User: The target is 4-hydroxy-4-methyl-2-oxoglutarate aldolase from Marinococcus.

Target sequence: MGRTADICDEYGNEVFVANEPFLSHGPARSFEGPIETVRVFEDNVLVEQALGDIPAGSILVVDGGGSSRRALLGDNLAEIAVNRGLAGIIVNGAIRDSDELREMDVRVFSRFTNPRKSVKEGRGERSIPVDFADVTWTPGDYVYADSDGIVLLPAKS

Starting nanobody, numbered sequentially along the chain: QVQLVESGGGLVQAGDSLRVSCAGSGFTFFLRPMGWFRQAPGKEREFVASIFFDGDTNYADSVRGRFTISRDNAESMMYLQMNSLKPEDTAVYYCAAAKSWNVPLTSADEVAYWGQGTQVTVSS

A model of the two together, with the target as the first chain:
């Protein structure tokens, strides 16, 4: 039984499951860590900024508004995450360079893929609660992700 | 069935080192804050050290700098390295598992499961 299933069996309604399908990119089957958040729309300036400065071991949660129309991340930004030891990236939106990501030591989940890049106007917010996939993602929460899905554990109160 | 099994206790001389271990089974070890408590004869069980599921640690003042807690989530093991042991460290050492993932375990009220204990005796 996988780690996300074990967590759900033991903790029931105290933990939250992301109730949307995600595409897995990269060779790793699982990842875990504390989350940091960004909220953007078809603009990846803050995504790159966050990848460059959040702590090692973090997961970046990118709320792209569910847009399938422009990629928020490709192989160049994923390489930043690899080089800085980030645990993973979860994208409510699109990514590109899936074939390149498959050959990288990177952990990316996304709703979509799209070959078209984002604009670079610098719009959005960081380090705020975001809502998607029936879950509120609050900076500092802990996430486990594997082949069965994504489980969010609220930070201690 | 939750089980916590301690090992590695024994008799040592003051100033010596000793490592005790705890094997956990029957629960999601990797997510559970774990800790060590100890009880000397005639005294209440007292907090020694704890380690959160993400690796953050806490120590009682009486052991800080001498004891090191660690965990191996892959093997479901927790350890306590005890250096510079003193006669007042003599006690039964208990492995403890917290009530939930979000309890940073610093008091007995926060413990869901206890081991049977291992005796550590430090002679002068």
């Amino acid at each position: 039984m996988g780690r996300t299933a074990d967590i759900c069996d033991e903790y029931g309604n105290e933990v939250f499951v992301a109730n949307e399908p995600f595409l897995s990119h990269g060779p790793a089957r699982s990842f875990e860590g504390p989350i940091e958040t960004v909220r953007v729309f078809e603009d990846n300036v803050l995504v790159e900024q966050a990848l460059g400065d959040i702590p090692a071991g973090s997961i970046l949660v990118v709320d792209g508004g569910g847009s399938s129309r422009r990629a928020l991340l490709g192989d160049n930004l994923a390489e930043i995450a690899v080089n800085r030891g980030l645990a993973g990236i979860i994208v409510n939106g699109a990514i590109r360079d899936s074939d390149e990501l498959r050959e990288m030591d990177v952990r990316v989940f996304s709703r979509f893929t799209n070959p078209r890049k984002s604009v670079k106007e610098g719009r959005g917010e960081r380090s705020i609660p975001v809502d998607f996939a029936d879950v509120t993602w609050t900076p500092g929460d802990y996430v486990y992700a594997d082949s069965d899905g994504i489980v969010l554990l609220p930070a201690k109160s | 069935q939750v089980q916590l099994v301690e090992s590695g206790g024994g008799l040592v001389q003051a100033g010596d080192s000793l490592r005790v271990s705890c094997a956990g089974s029957g629960f999601t070890f990797f997510l559970r804050p774990m800790g060590w408590f100890r009880q000397a004869p005639g005294k209440e069980r007292e907090f020694v050290a704890s380690i959160f599921f993400d690796g953050d640690t806490n120590y009682a003042d009486s052991v800080r700098g001498r004891f090191t807690i660690s965990r191996d989530n892959a093997e479901s093991m927790m350890y306590l390295q005890m250096n510079s042991l003193k006669p007042e460290d003599t006690a039964v050492y208990y492995c403890a598992a917290a009530k939930s993932w979000n309890v940073p375990l610093t008091s007995a009220d926060e413990v869901a499961y206890w081991g049977q204990g291992t005796q550590v005796t430090v002679s002068s």

All structures and binding effects here are computed predictions, not measurements.

What happens when the nanobody's Phe27, which grazes target Glu10, changes to His?

Advisor: Predicted affinity is lower, so the starting design remains the template. The mutant has no reliable pose from which to read a reason.

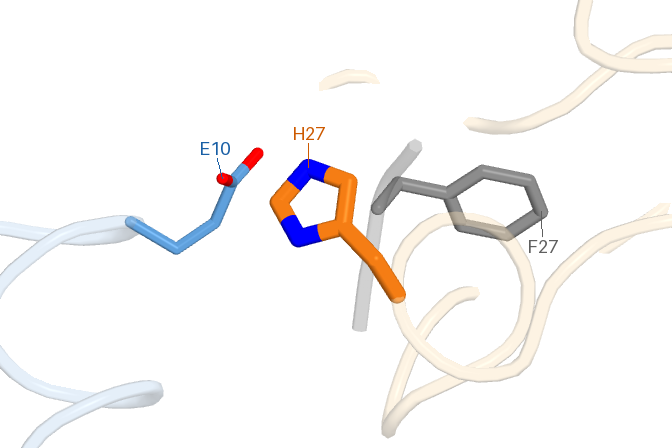
Phe27 to His beside target Glu10, with the old side chain gray, the new one orange and the target blue. Here and below, any dashes link polar atoms that lie close in one sampled model; some don't hold up in repeat predictions, and the text doesn't count them.

User: Binder Phe53 rests against target Tyr142. What about Phe53 to His?

Advisor: Predicted affinity is essentially unchanged, and the template stays. His53 keeps that contact and hydrogen-bonds to target Tyr144, but packing lost by binder Thr28 and Leu31 may offset the gain.

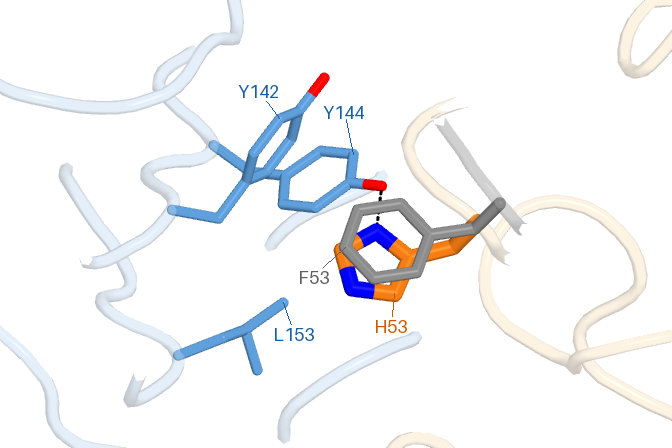
Phe53 to His, with target Tyr142, Tyr144 and Leu153.

User: And Ser100 to Lys with Glu110 to Asp? Ser100 brushes target Tyr11 and Glu14, while Glu110 has no lasting contact.

Advisor: Predicted affinity is higher, and both substitutions enter the template. Lys100 lies against target Tyr11, forms a salt bridge with Glu14 and hydrogen-bonds to Ser157. Its reach and charge plausibly help, though Asp110, still off the interface, is not tested separately.

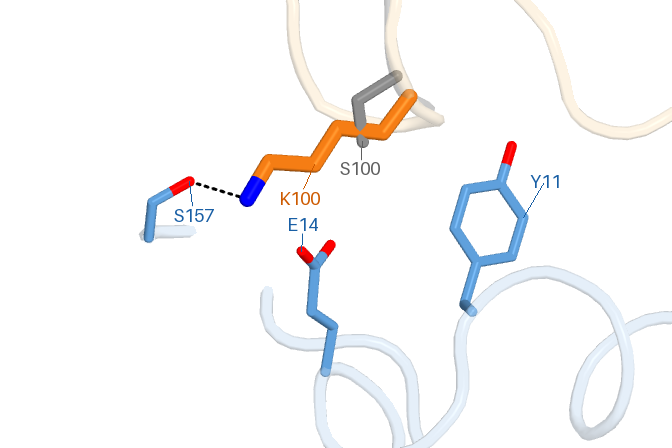
Ser100 to Lys, with target Tyr11, Glu14 and Ser157.

User: Binder Lys99 only skims target Tyr11. What does Lys99 to Arg do?

Advisor: It gives higher predicted affinity and is carried forward. Arg99 makes a backbone hydrogen bond with target Tyr11 and a salt bridge with Glu14. The charge is unchanged, so arginine's longer, broader tip probably reaches the carboxylate better.

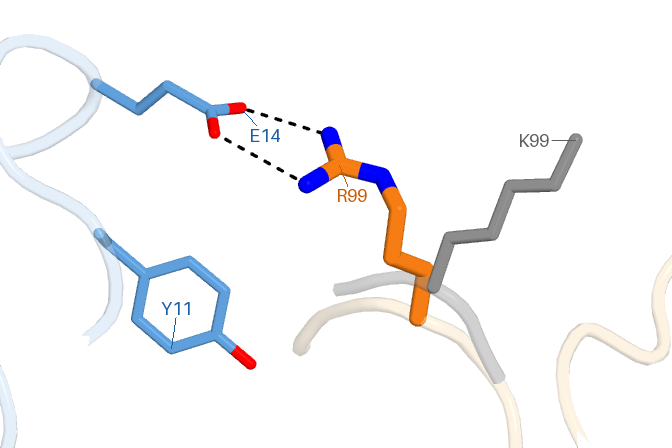
Lys99 to Arg, with target Tyr11 and Glu14.

User: What about Thr28 to Val with Ala112 to Asp? Thr28 touches target Asp6 and Glu10, with backbone and side-chain hydrogen bonds to the latter. Ala112 has no stable contact.

Advisor: This mutant has higher predicted affinity and becomes the template. Val28 keeps the packing and backbone bond, while Asp112 stays clear. The hydroxyl's bond disappears, as does one from binder Arg32 to target Tyr11, so the contacts do not explain the gain.

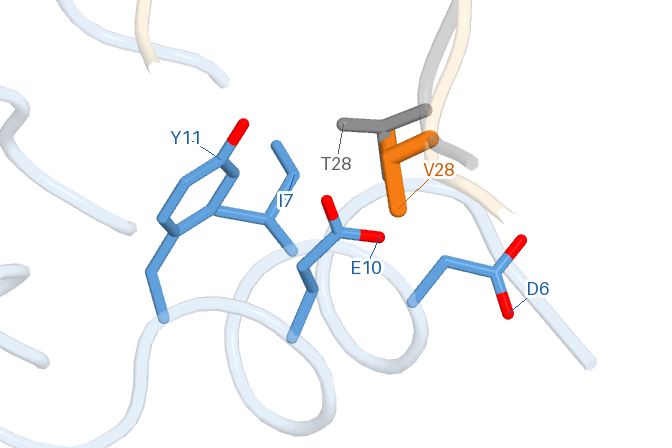
Thr28 to Val, with target Asp6, Ile7, Glu10 and Tyr11.

User: And Phe27 to Ala with Pro104 to Ala? Phe27 grazes target Glu10, and Pro104 is off the interface.

Advisor: Predicted affinity is much lower, so neither is kept. Neither alanine engages the target. Binder Val28 loses its contacts, while Phe52, Asp54 and Asp56 meet target Lys156, suggesting a shifted pose.

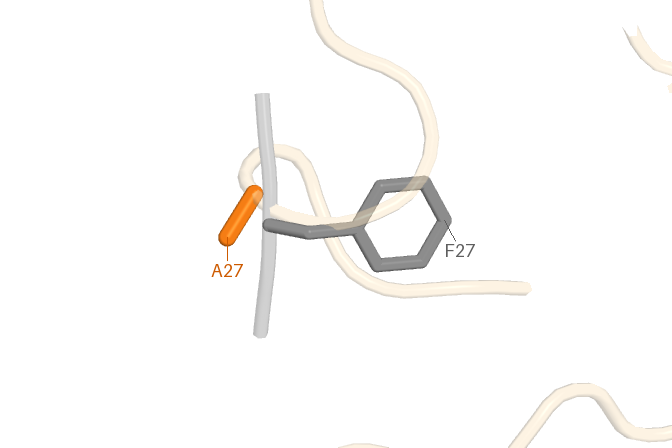
Phe27 to Ala, with the old binder laid onto the new pose.

User: Consider Leu31 to Ile, Phe53 to Leu and Ala108 to Glu. Leu31 touches target Ile7, Tyr11, Tyr144 and Leu153, Phe53 touches Tyr142, and Ala108 has no regular partner.

Advisor: Together they yield higher predicted affinity, and all three join the template. Ile31 keeps its predecessor's partners except target Tyr144, which Leu53 now covers along with Tyr142. Binder Arg32 regains its bond to target Tyr11, and Glu108 stays clear. The two aliphatic side chains may share this hydrophobic surface better.

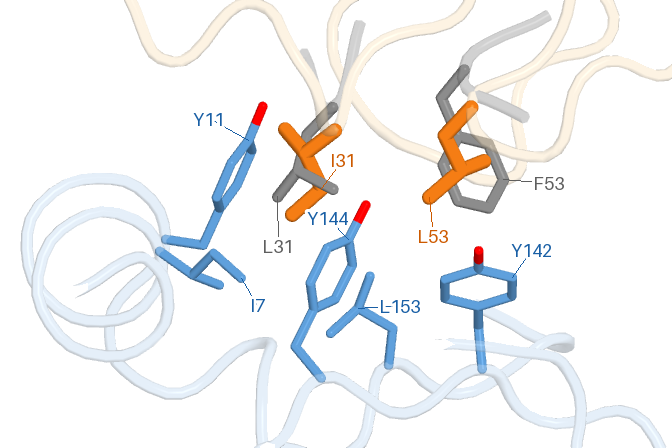
Leu31 to Ile and Phe53 to Leu, with target Ile7, Tyr11, Tyr142, Tyr144 and Leu153.

User: Starting from those contacts, what do Ile31 to Leu and Leu53 to Phe do?

Advisor: Predicted affinity is lower, and the template holds. Target Tyr144 passes back to binder Leu31, and the Arg32 bond to target Tyr11 goes. Binder Glu108 alone therefore seems insufficient for the previous gain.

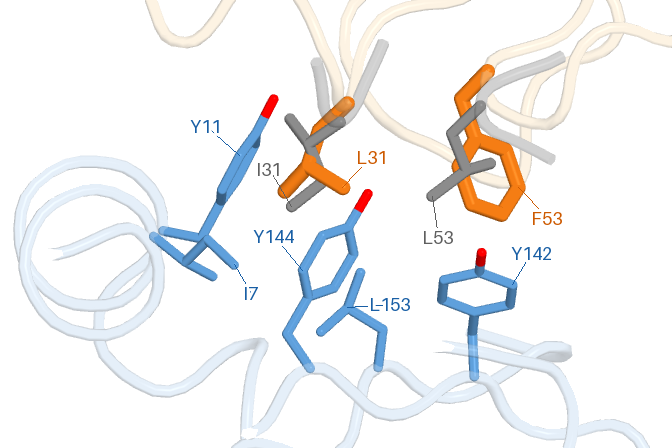
Ile31 to Leu and Leu53 to Phe, with target Ile7, Tyr11, Tyr142, Tyr144 and Leu153.

User: What about Phe27 to Ala with Ile31 to Leu? Phe27 skims target Glu10, and Ile31 sits against Ile7, Tyr11 and Leu153.

Advisor: The mutant is set aside with much lower predicted affinity. Ala27 has no lasting contact, and Leu31 retains only target Ile7. Binder Val28 and Arg32 lose hydrogen bonds, suggesting that their loop, CDR1, sits less snugly.

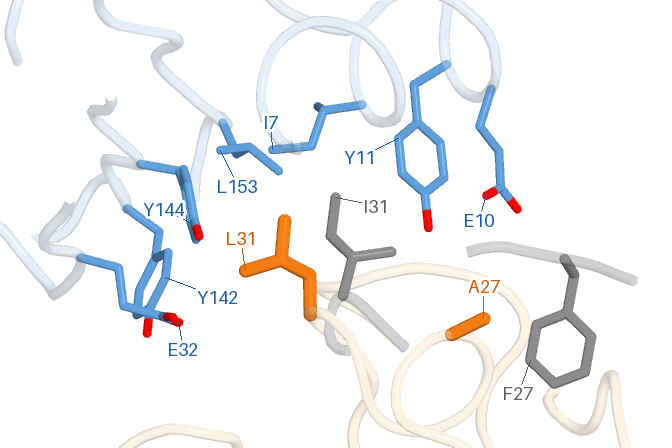
Ile31 to Leu and Phe27 to Ala, with target residues including Ile7, Glu10, Tyr11 and Leu153.

User: And Val28 to Tyr with Asp54 to Pro? Val28 contacts target Asp6 and Glu10, and Asp54 touches Tyr142.

Advisor: Predicted affinity is far lower, leaving the template unchanged. Tyr28 keeps the packing but loses the backbone bond to target Glu10, and Pro54 loses Tyr142. Either tyrosine's bulk or proline's rigid backbone could be responsible.

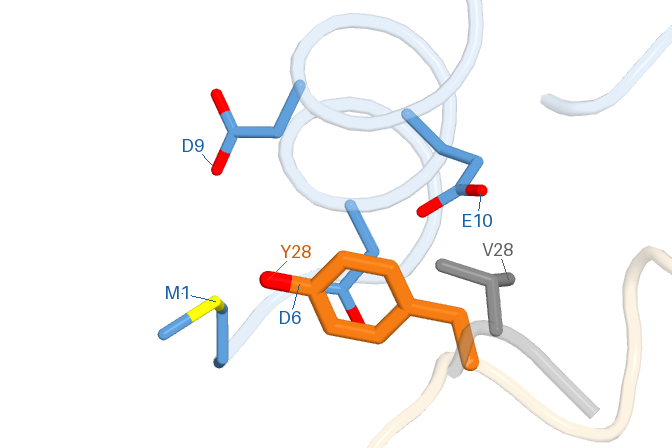
Val28 to Tyr, with target Met1, Asp6, Asp9 and Glu10.

User: Suppose Phe27 to Ala, at the edge of target Glu10, comes with Ala98 to Gly, off the interface?

Advisor: Lower predicted affinity rules out this pair. Neither new residue holds a target contact, and binder Val28, Arg32 and Asn102 lose hydrogen bonds. Every Ala27 mutant loses the Val28 backbone bond, hinting that Phe27 supports the loop's shape.

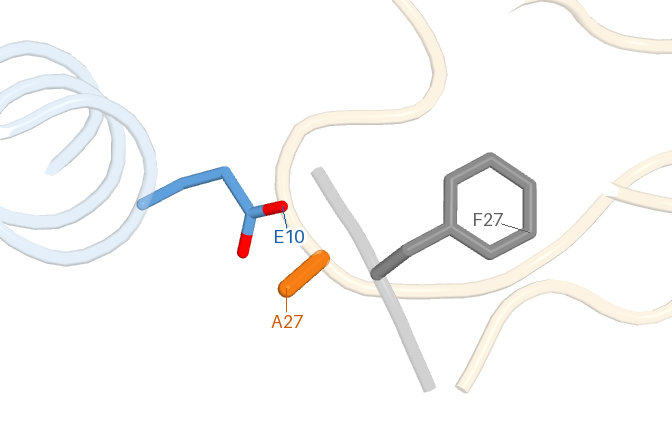
Phe27 to Ala, with target Glu10.

User: What of Phe27 to Trp with Ile31 to Arg? The first brushes target Glu10, and the second meets Ile7, Tyr11 and Leu153.

Advisor: Predicted affinity is much lower, and neither is adopted. No dependable pose emerges. Placing a charge on a hydrophobic patch could be costly, but so could the larger ring.

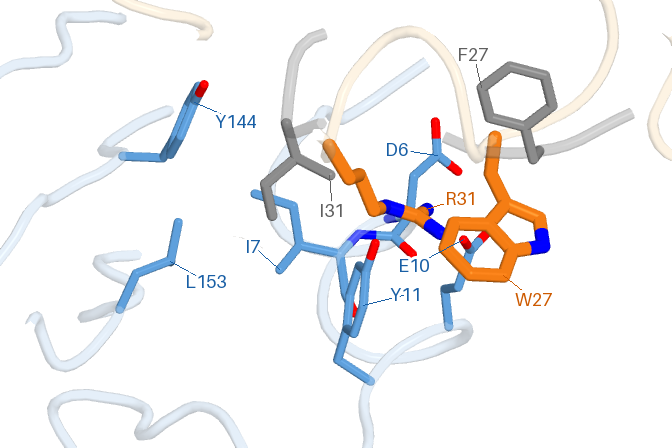
Ile31 to Arg and Phe27 to Trp laid onto the template's pose, with target residues including Ile7, Glu10, Tyr11 and Leu153.

User: And Ile31 to Leu alone, on that same patch?

Advisor: The result is much lower predicted affinity, so Ile31 stays. Leu31 adds target Tyr144, but binder Leu53 loses both its tyrosine contacts and Arg99 its backbone bond. Isoleucine branches closer to the backbone, which may leave its neighbours better seated.

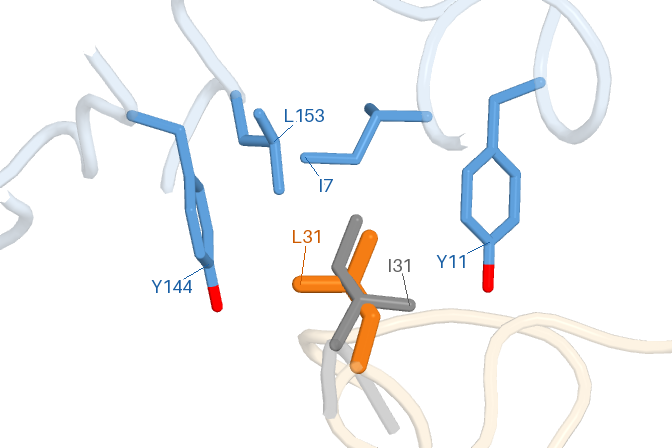
Ile31 to Leu, with target Ile7, Tyr11, Tyr144 and Leu153.

User: What if Ile31 to Leu is paired with Asp56 to Ser, where the aspartate has no persistent contact?

Advisor: Predicted affinity is lower than the template's, and both are dropped. Leu31 touches target Ile7, Tyr142 and Leu153 but leaves Tyr11, while Ser56 stays clear. Binder Leu53 loses target Tyr144, again suggesting disturbed packing.

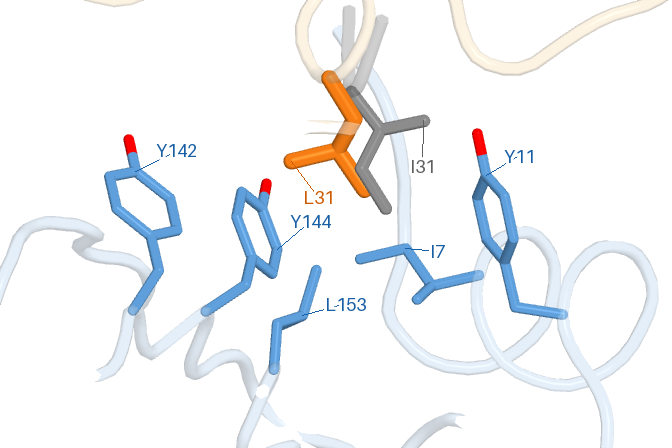
Ile31 to Leu, with target Ile7, Tyr11, Tyr142, Tyr144 and Leu153.

User: How about Phe30 to Val with Asn102 to Met? Phe30 lies against target Arg3, Ile7 and Tyr144, with a backbone bond to Tyr144. Asn102 hydrogen-bonds to target Ser157 and the Ala155 backbone.

Advisor: Predicted affinity falls far lower, so the template stands. Val30 touches only target Gly2 and Tyr144, Met102 rests on Ala155, and those hydrogen bonds vanish. Losing the ring and losing the amide could both matter.

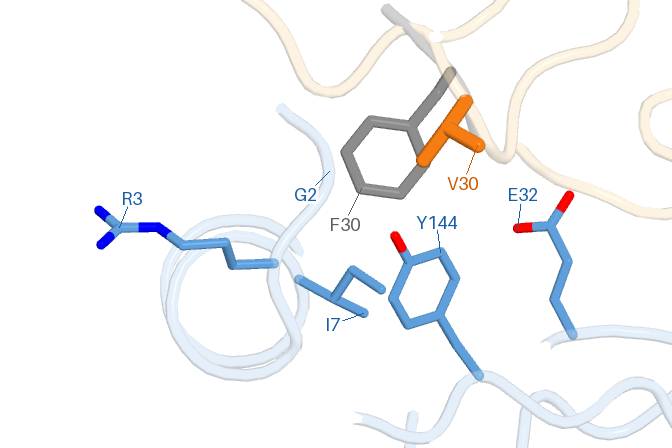
Phe30 to Val, with target residues including Gly2, Arg3, Ile7 and Tyr144.

User: And Leu53 to Phe with Arg99 to Lys? Leu53 spans target Tyr142 and Tyr144, and Arg99 bonds to Tyr11 and Glu14.

Advisor: With lower predicted affinity, this mutant is not kept. Phe53 lacks the contact with target Tyr144, and Lys99 keeps the backbone bond but loses the Glu14 salt bridge. Both losses plausibly contribute.

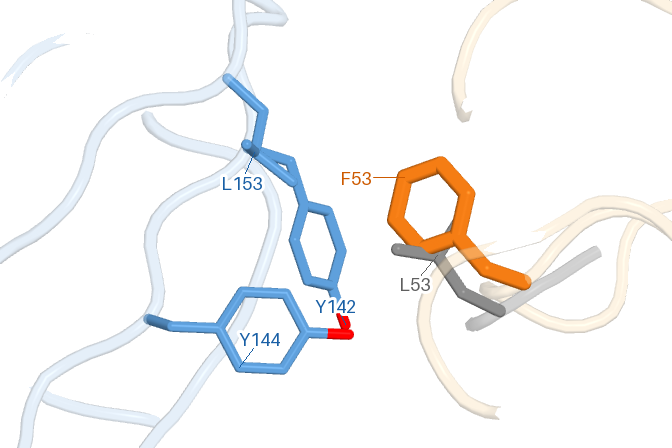
Leu53 to Phe, with target Tyr142, Tyr144 and Leu153.

User: What does Leu53 to Phe do alone at those two tyrosines?

Advisor: Predicted affinity is lower, and Leu53 remains. Phe53 touches only target Tyr142, while binder Ile31 trades target Ile7 for Tyr144 and Asn102 loses its bond to Ser157. Leucine appears to fit better alongside Ile31.

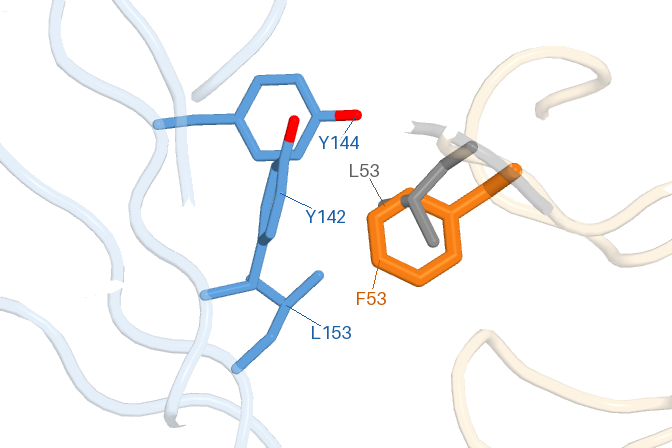
Leu53 to Phe, with target Tyr142, Tyr144 and Leu153.

User: Which design is best overall, and what does this target want?

Advisor: The current template is best, with far higher predicted affinity than the start and a confidently modelled interface. It carries Thr28 to Val, Leu31 to Ile, Phe53 to Leu, Lys99 to Arg, Ser100 to Lys, Ala108 to Glu, Glu110 to Asp and Ala112 to Asp.

Final sequence: QVQLVESGGGLVQAGDSLRVSCAGSGFVFFIRPMGWFRQAPGKEREFVASIFLDGDTNYADSVRGRFTISRDNAESMMYLQMNSLKPEDTAVYYCAAARKWNVPLTSEDDVDYWGQGTQVTVSS

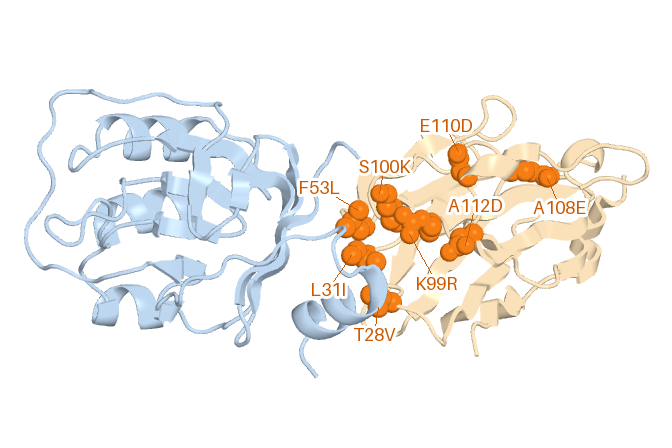
The final complex, with the target pale blue, the binder pale orange and side chains that differ from the start as orange spheres.

The predictions favor closely fitted hydrophobic side chains across the target's helix and strands: Phe30 on target Arg3, Ile7 and Tyr144, Ile31 on target Ile7, Tyr11 and Leu153, and Leu53 on target Tyr142 and Tyr144. Binder Trp101 extends this packing from target Tyr11 to Pro154.

Around that core, they favor positive charges facing acidic residues, with binder Arg32 at target Glu10 and both Arg99 and Lys100 at target Glu14. A compact residue at binder position 28 preserves the backbone bond to target Glu10, and polar Asn102 bonds to the target's tail. The acidic substitutions at binder positions 108, 110 and 112 have no demonstrated benefit of their own.

In the binder, the predictions argue against replacing Phe27, despite its slight contact, and against returning to Leu31 or Phe53. Tyr28, Val30, Arg31, Pro54 and Met102 also look unfavorable, though each appears only alongside another substitution.